The target is the putative Se/S carrier protein-like domain-containing protein from Eubacteriales.

Target sequence: MKIQEMYVIVFESTHYAIAAEKLLKQKNYQFDTIPTPREITANCGLSIMFNENLGHIKKDIEESNIKIKGIYEIKKTAKEKKVTEIN

Starting nanobody, numbered sequentially along the chain: QVQLQESGGGLVAAGGSLRLSCAASGNTFSIAAMGWYRQAPGKERELVASITSGGRTDYADSVKGRFTISRDNAKNTVYLAMASLKPEDTAVYYCAALSMESWYYDDGGDDDADYWGQGTQVTVSS

The predicted pose of the binder on its target:
């Protein structure tokens, strides 16, 4: 099965990541909580990963005053993973 | 853990139709995509159709225009509507699911999935 892209949200702290996890579960979004990928940062942390609903998830996080460091798109081909920061 | 249960297989005459269903249960919120694979006797298992959690679909060339994959997110169920069936479509059909984590960390074997059903037989008579 082919999935061409995935989104990752990196938070300013573990506290914000946990708050985001609770929010997204409460709103019944499809997502996973993962250690922040090394391709994005060498620092340890928790991130939210998902492949759908970027606009809705972004809006809900902003409205809850959950502070993020950034949102990243990961595109995967047979040859490479390409990481791009998005807004 | 995710469990997948197929249903809807059977015997059908060439030119006929069947609808397969796959119900997912367990920890389904982290599933990025679901799909159908098939394996005919003496052949390798092949991807037939896949659908992402947001509804993006992909099909094998051999089934384009005849098969339609669809999804009911409220029921965690994926369907394969098979029309204009041919004897060459005879196989065991397997429901499969790919997690977001496995997509990210898996470097090879893009045709594999994390979770598999037990399979349902589809037999198309000439």
């Amino acid at each position: 099965m082919k999935i061409q892209e995935m989104y990752v949200i990196v938070f300013e702290s573990t506290h914000y990541a946990i708050a985001a996890e609770k929010l997204l579960k409460q709103k019944n979004y499809q997502f996973d909580t993962i250690p922040t990928p090394r391709e994005i940062t060498a620092n340890c942390g928790l991130s939210i990963m998902f492949n759908e609903n970027l606009g809705h998830i972004k809006k809900d996080i902003e409205e809850s005053n959950i502070k993020i460091k950034g949102i990243y798109e990961i595109k995967k081909t047979a040859k490479e993973k390409k990481v791009t920061e998005i807004n | 853990q995710v469990q997948l249960q197929e249903s809807g297989g059977g015997l059908v005459a060439a030119g006929g139709s069947l609808r397969l269903s796959c119900a997912a249960s367990g920890n389904t919120f982290s599933i990025a995509a679901m799909g159908w694979y098939r394996q005919a006797p003496g052949k390798e298992r092949e991807l037939v159709a896949s659908i992402t959690s947001g509804g993006r679909t992909d099909y094998a060339d051999s089934v384009k225009g005849r098969f339609t994959i669809s999804r009911d997110n409220a029921k965690n169920t994926v369907y394969l509507a098979m029309a204009s069936l041919k004897p060459e479509d005879t196989a065991v059909y397997y429901c499969a699911a790919l997690s977001m984590e496995s997509w990210y960390y898996d470097d090879g074997g893009d045709d594999d999935a994390d979770y598999w059903g037990q399979g349902t037989q589809v037999t198309v008579s000439s």

All structures and binding outcomes here are computed predictions, not measurements.

Is the Gly54Ser mutant predicted to bind the target less well than the starting design, which serves as the baseline?

Result: No, about as well. In the binder's CDR2, Gly54 only grazes the target's loop residue Glu52, whereas serine packs against it. This small added contact seems to count for little, and the baseline stays.

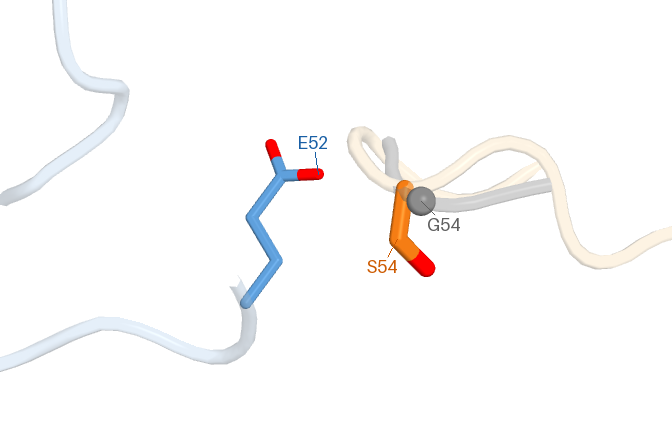
Gly54Ser beside the target's Glu52, with the old side chain in gray, the new one in orange and target residues in blue. Only one of the repeated predictions is pictured each time, with dashes for its possible hydrogen bonds; the text goes by what most predictions agree on, which may be fewer bonds.

How does Leu98Ile rate as a change to predicted binding?

Result: Neutral, most likely. Leu98 in CDR3 lightly brushes the target's Met1 and Ile3, while isoleucine rests against Met1 alone. The two side chains are equal in size and similarly hydrophobic, which may make them interchangeable here. Leucine stays.

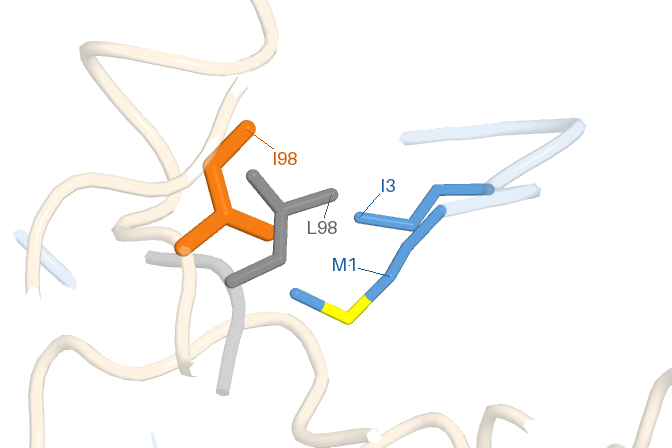
Leu98Ile with the target's Met1 and Ile3.

Is predicted binding lower or higher after Met100Pro?

Result: Much lower. Met100 in CDR3 lies against the target's Met6, Gln30, Phe31, Asp32, Met49 and Phe50, and with proline no reliable complex is modelled. A long, flexible side chain suits this largely hydrophobic patch. Proline probably cannot reach across it and may also distort the loop, so methionine stays.

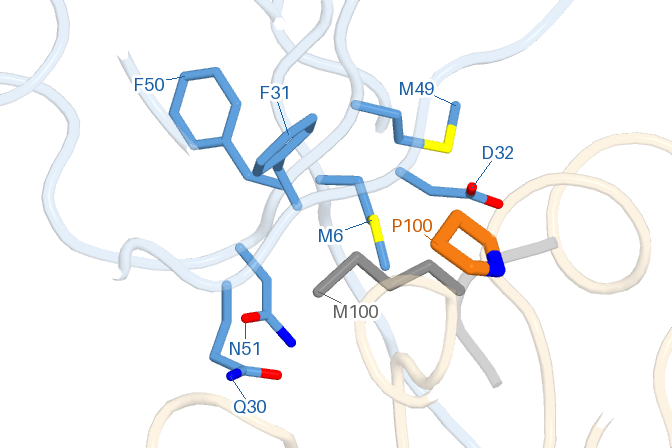
Met100Pro with the target's Met6, Gln30, Phe31, Asp32, Met49, Phe50 and Asn51.

Is a gain, a loss or no change in binding expected from Ala32Lys + Met100Thr + Tyr105Asp + Ala113Met?

Result: A large loss, with no dependable binding pose. In the baseline, the backbone of Ala32 in CDR1 hydrogen-bonds to the target's Asn51, while Tyr105 and Ala113 in CDR3 only skim its Pro35 and Met1, respectively. Shortening Met100 is a plausible cause, given the proline mutant, but the four effects cannot be separated. None is kept.

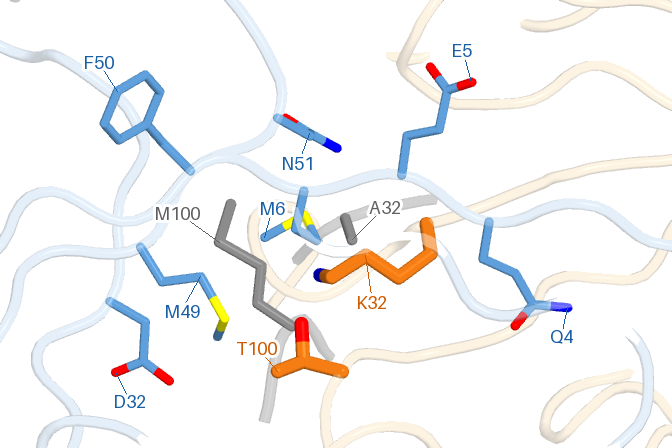
Met100Thr and Ala32Lys with the target's Gln4, Glu5, Met6, Asp32, Met49, Phe50 and Asn51.

Relative to the baseline, is the Ala96Val mutant modelled as a tighter or a looser binder?

Result: Neither; predicted affinity is about the same. At the base of CDR3, valine turns a glancing contact with the target's Met1 into proper packing. A little more hydrophobic surface against this terminal residue apparently adds little, and alanine stays.

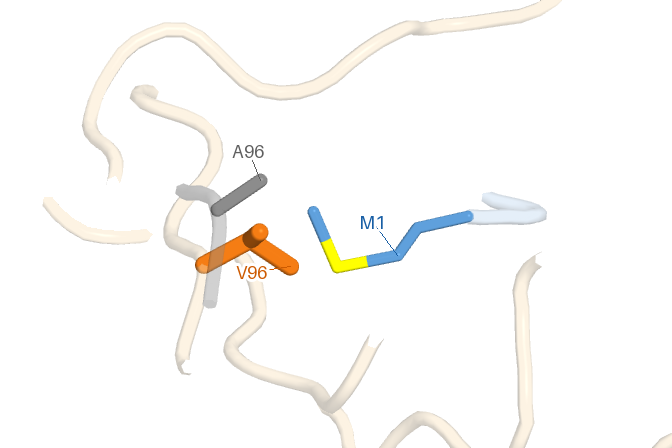
Ala96Val next to the target's Met1.

Is the Ala33Val mutant expected to bind less well than the baseline?

Result: No, about as well. Both side chains at this CDR1 position pack against the target's Met1 and Ile3. With valine, the binder's Ser30 leaves the target's Asp32 and its Ser53 loses a hydrogen bond to Asn51, which suggests that those contacts are minor or are compensated. The baseline is unchanged.

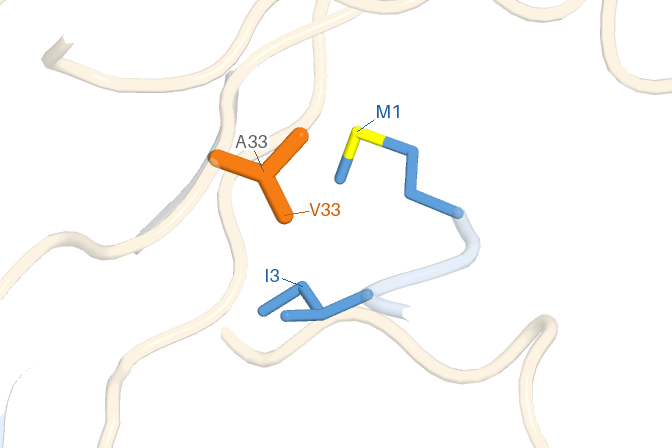
Ala33Val with the target's Met1 and Ile3.

How does Ile31Gly + Ser50Tyr + Ser53Arg + Tyr104Asn rate for predicted binding?

Result: Very harmful, most likely, and no credible pose emerges. In the baseline, Ile31 of CDR1 grazes the target's Gln30, while in CDR2 Ser50 packs on Met1 and Ser53 hydrogen-bonds to Asn51. Tyr104 of CDR3 lies against the target's Pro37, Met49, Ile74 and Lys81, and hydrogen-bonds to Glu39 and, through its backbone, to Lys81. Losing that ring could be costly, as could crowding at the two serine sites, but neither is tested alone. The set is dropped.

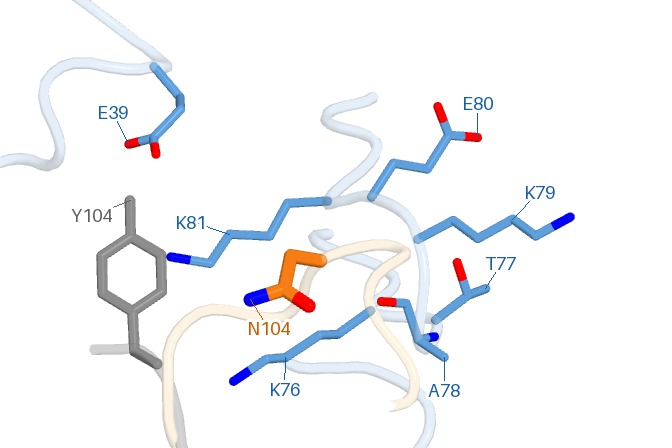
Tyr104Asn, with the mutant laid onto the baseline's pose, near the target's Glu39 and its stretch from Lys76 to Lys81.

Is computed binding lower or higher after Glu101Arg?

Result: Much higher. Glu101 in CDR3 puts a negative charge close to the target's Asp32, a strand residue that is also negative. Arginine forms a salt bridge with Asp32, packs against it and Ile34, and hydrogen-bonds to the backbone of Thr33. Turning repulsion into attraction probably explains the gain, which comes even though the binder's Ala33 loses its packing on Ile3. This mutant becomes the baseline.

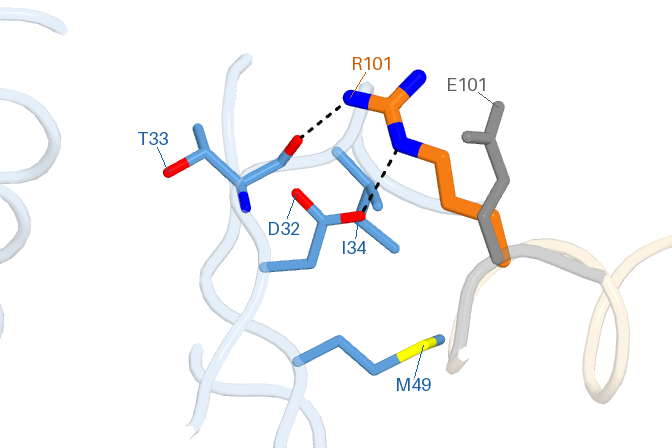
Glu101Arg with the target's Asp32, Thr33, Ile34 and Met49.

Does Ala32Phe bring a predicted gain, a loss or no change?

Result: A large loss. The CDR1 alanine's backbone hydrogen bond to the target's Asn51 disappears, although the new ring packs against Met6 and Asn51. The binder's Ala33 also loses the target's Met1, and its Asp58 loses both packing and a salt bridge with Lys2. The bulky ring seems to displace its neighbours, so alanine stays.

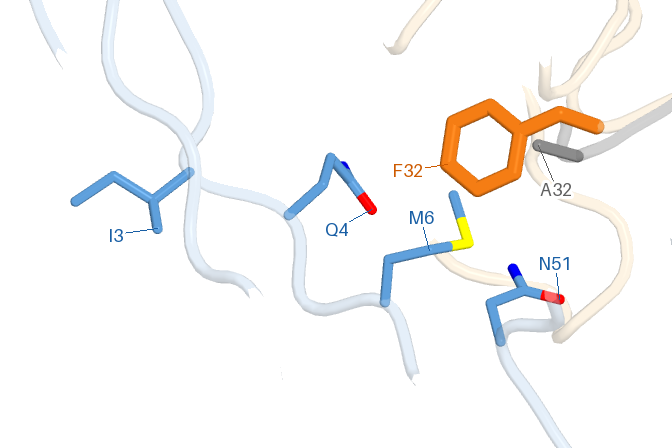
Ala32Phe with the target's Ile3, Gln4, Met6 and Asn51.

Compared with the baseline, is the Gly35Thr mutant predicted to be a tighter or a looser binder?

Result: Much looser. Gly35 at the end of CDR1 just touches the target's Met1, whereas threonine just touches Lys2. The binder's Leu47 and Ser50 lose their packing on Met1, and its Asp58 no longer packs on Lys2. New contacts from Ala33 to the target's Ile3 and from Trp103 to its Glu5 do not compensate. Glycine probably leaves room for the target's N-terminus, and it is retained.

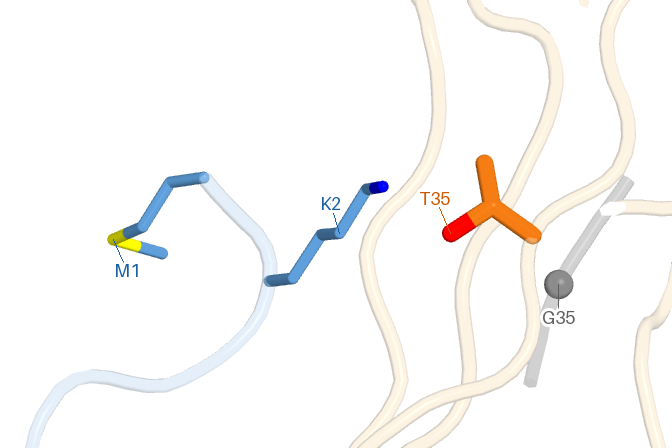
Gly35Thr with the target's Met1 and Lys2.

Is the Phe29Lys mutant modelled as binding less well than the baseline?

Result: No, it is predicted to bind better. Phe29 in CDR1 packs against the target's loop residue Asn28, whereas lysine hydrogen-bonds to it. The backbone-to-backbone hydrogen bond with the target's Phe31 persists. A polar side chain seems a better partner for the asparagine amide than a ring, and Lys29 joins Arg101 in the baseline.

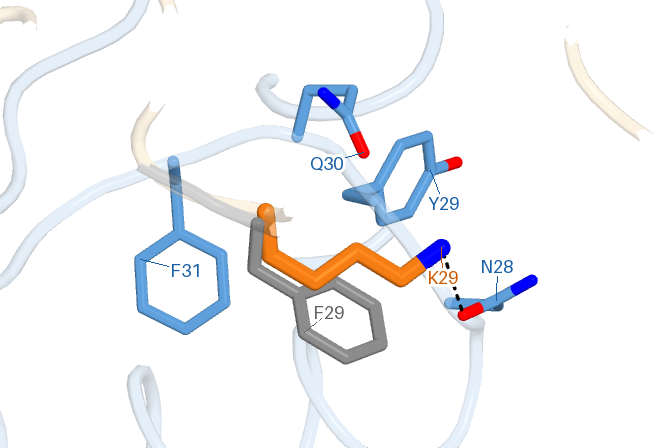
Phe29Lys with the target's Asn28, Tyr29, Gln30 and Phe31.

How does Ser30Arg + Thr52Gln + Met100Trp + Tyr105Pro rate in its expected effect on binding?

Result: Very harmful, most likely, leaving no trustworthy model of the complex. In the baseline, the binder's Ser30 packs on the target's Asp32, Thr52 of CDR2 grazes Lys2, Ile3 and Asn51, and Tyr105 grazes Ile34 and Pro35. Tryptophan may be too bulky for the patch that Met100 fills, and Pro105 may bend CDR3, but no single substitution can be blamed. All are discarded.

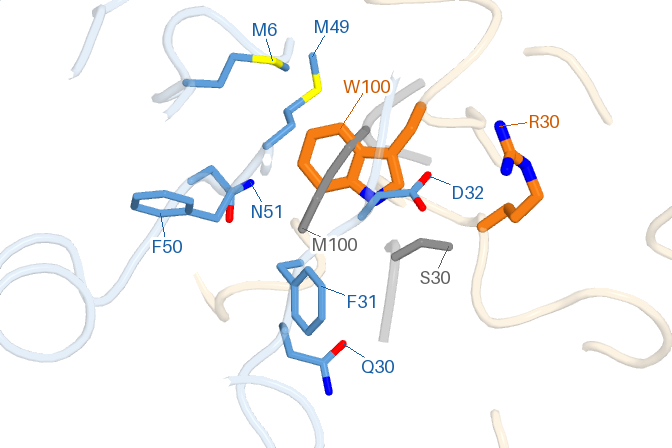
Met100Trp and Ser30Arg with the target's Met6, Gln30, Phe31, Asp32, Met49, Phe50 and Asn51.

Is predicted binding lower or higher after Tyr104Phe?

Result: Neither; essentially the same. Removing the hydroxyl removes the hydrogen bond to the target's Glu39. The ring still lies against Pro37, Met49, Ile74 and Lys81, and the backbone bond to Lys81 holds. The ring therefore appears to matter more than its hydroxyl. Tyrosine stays in the baseline.

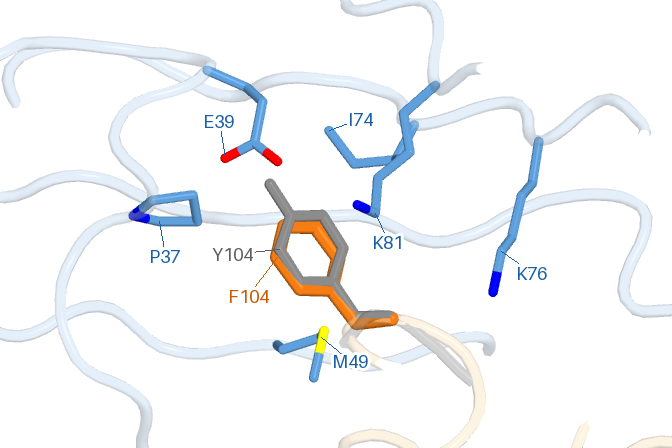
Tyr104Phe with the target's Pro37, Glu39, Met49, Ile74, Lys76 and Lys81.

Is the computed effect of Leu98Ala a gain, a loss or no change?

Result: A loss. In this baseline Leu98 packs against the target's Met1, which alanine scarcely reaches, and the binder's Arg101 stops packing on Asp32. The binder's Ala32 gains contact with Ile3 and its framework Tyr37 gains a hydrogen bond to the Met1 backbone, but these are not enough. Since isoleucine was tolerated earlier, position 98 seems to need hydrophobic bulk. Leucine is kept.

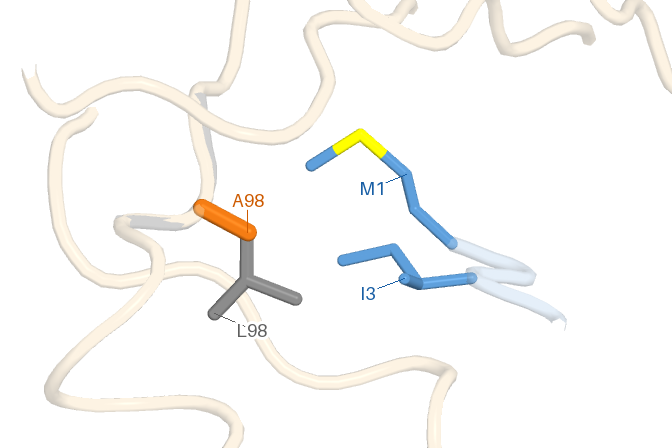
Leu98Ala with the target's Met1 and Ile3.

Against the baseline, is the Ser50Arg + Ser53Asp + Arg56Gln + Tyr104Asn mutant expected to bind more tightly or more loosely?

Result: Far more loosely, with no convincing pose. Three substitutions fall in CDR2, where Ser50 packs on the target's Met1, Ser53 hydrogen-bonds to Asn51 and Arg56 packs on Gln4. The fourth removes the ring at 104. Both Asn104 mutants fare badly while Phe104 is tolerated, which fits a need for that ring, but both also alter positions 50 and 53, so the cause remains open. The baseline stands.

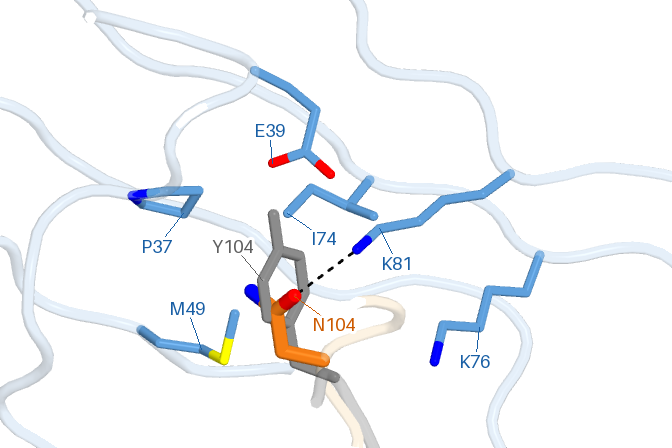
Tyr104Asn with the target's Pro37, Glu39, Met49, Ile74, Lys76 and Lys81.

Is the Thr28Val + Lys29Arg + Ser53Gly + Gly54Thr mutant predicted to bind less well than the baseline?

Result: No, better. In CDR1, Val28 keeps threonine's backbone hydrogen bond to the target's Gln30. Arg29 gives up lysine's bond to Asn28, but packs against Phe31 and the helix residue Lys25, adds a backbone bond to Gln30 and keeps the one to Phe31.

In CDR2, Gly53 trades serine's bond to the target's Asn51 for a backbone bond to Glu52. Where Gly54 only grazed Glu52, Thr54 packs against it and hydrogen-bonds through both side chain and backbone, and the binder's Thr52 now bonds to it too. Elsewhere, Ala32 gains packing on the target's Ile3 and Tyr37 bonds to the Met1 backbone, while Ala33 loses Met1. The cluster of donors around the Glu52 carboxylate could explain the gain, but credit belongs to the set. All four enter the baseline.

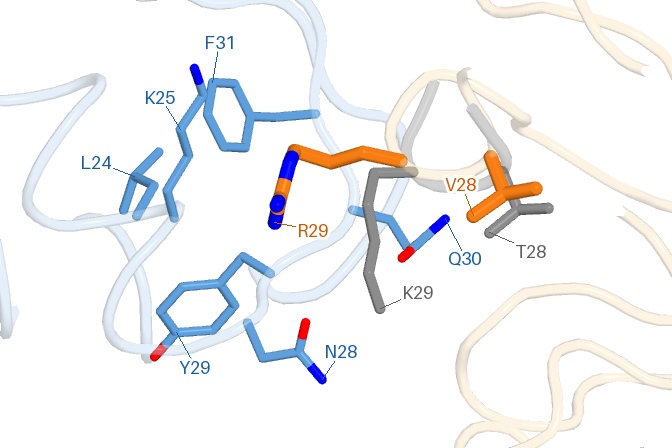
Lys29Arg and Thr28Val with the target's Leu24, Lys25, Asn28, Tyr29, Gln30 and Phe31.

How does Tyr104Phe rate for predicted binding on this baseline?

Result: Neutral, most likely. The hydrogen bond to the target's Glu39 goes, and this time so does the packing on Lys81, though the backbone bond to it survives. The ring still covers Pro37, Met49 and Ile74, which suggests that this hydrophobic contact is the main contribution. Tyrosine remains.

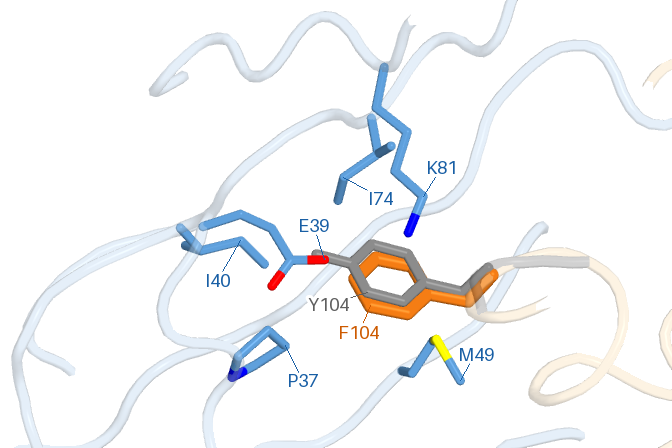
Tyr104Phe with the target's Pro37, Glu39, Ile40, Met49, Ile74 and Lys81.

Is modelled binding lower or higher after Ser30Thr?

Result: Neither; essentially the same. Both small hydroxyl side chains pack against the target's Asp32. The neighbouring Arg29 gains packing on the target's Gln30 but also brings its positive charge close to Lys25, and the two effects may cancel. Serine stays.

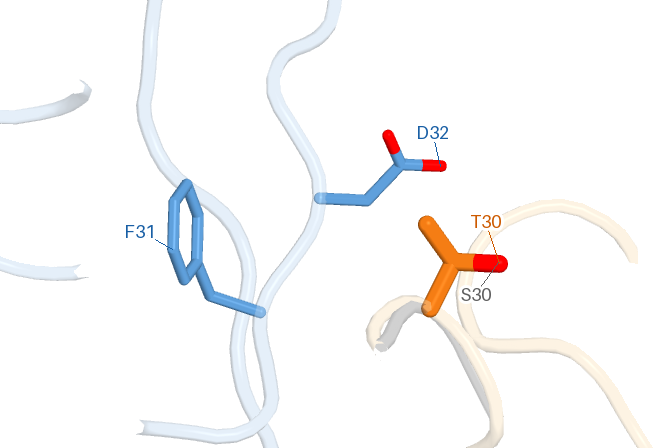
Ser30Thr with the target's Phe31 and Asp32.

The best design overall carries Thr28Val + Phe29Arg + Ser53Gly + Gly54Thr + Glu101Arg. It is predicted to bind far better than the starting nanobody, and its interface is modelled with confidence.

Final sequence: QVQLQESGGGLVAAGGSLRLSCAASGNVRSIAAMGWYRQAPGKERELVASITGTGRTDYADSVKGRFTISRDNAKNTVYLAMASLKPEDTAVYYCAALSMRSWYYDDGGDDDADYWGQGTQVTVSS

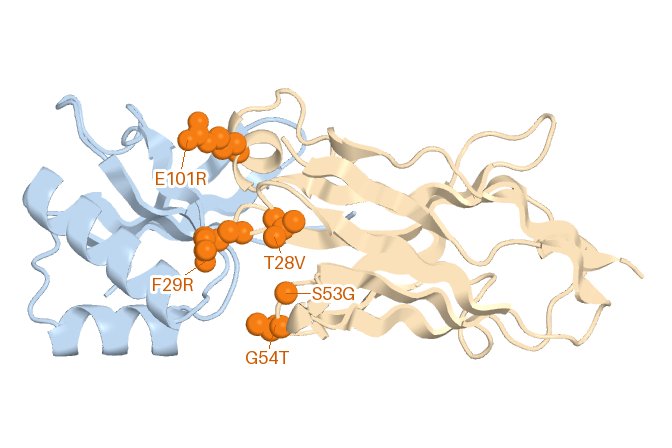
The whole final complex, with the target in pale blue, the binder in pale orange and side chains that differ from the start as orange spheres.

The predictions favor a binder whose CDR3 covers the target's hydrophobic strand residues. Met100 lies against the target's Met6, Phe31, Met49 and Phe50, and every mutant that replaces it fares much worse, although only proline is tested alone. An aromatic ring at 104, tyrosine or phenylalanine, covers Pro37, Met49 and Ile74. Trp103, never varied, packs on Ile3, Met6, Ile74 and Lys76. The clearest predicted gain comes from arginine at 101, facing the target's Asp32.

Around this core, the models favor a long, polar side chain at binder position 29, lysine or arginine, with the CDR1 backbone bonded to the target's Gln30 and Phe31. They also favor hydrogen-bond donors at 52 to 54 around the target's Glu52, though that evidence comes from a combined mutant. Near the target's N-terminus, they prefer leucine or isoleucine at 98, alanine at 32 and glycine at 35. On these predictions, the things to avoid are a negative charge beside the target's Asp32, proline at 100, a short side chain at 98, and added bulk at 32 or 35.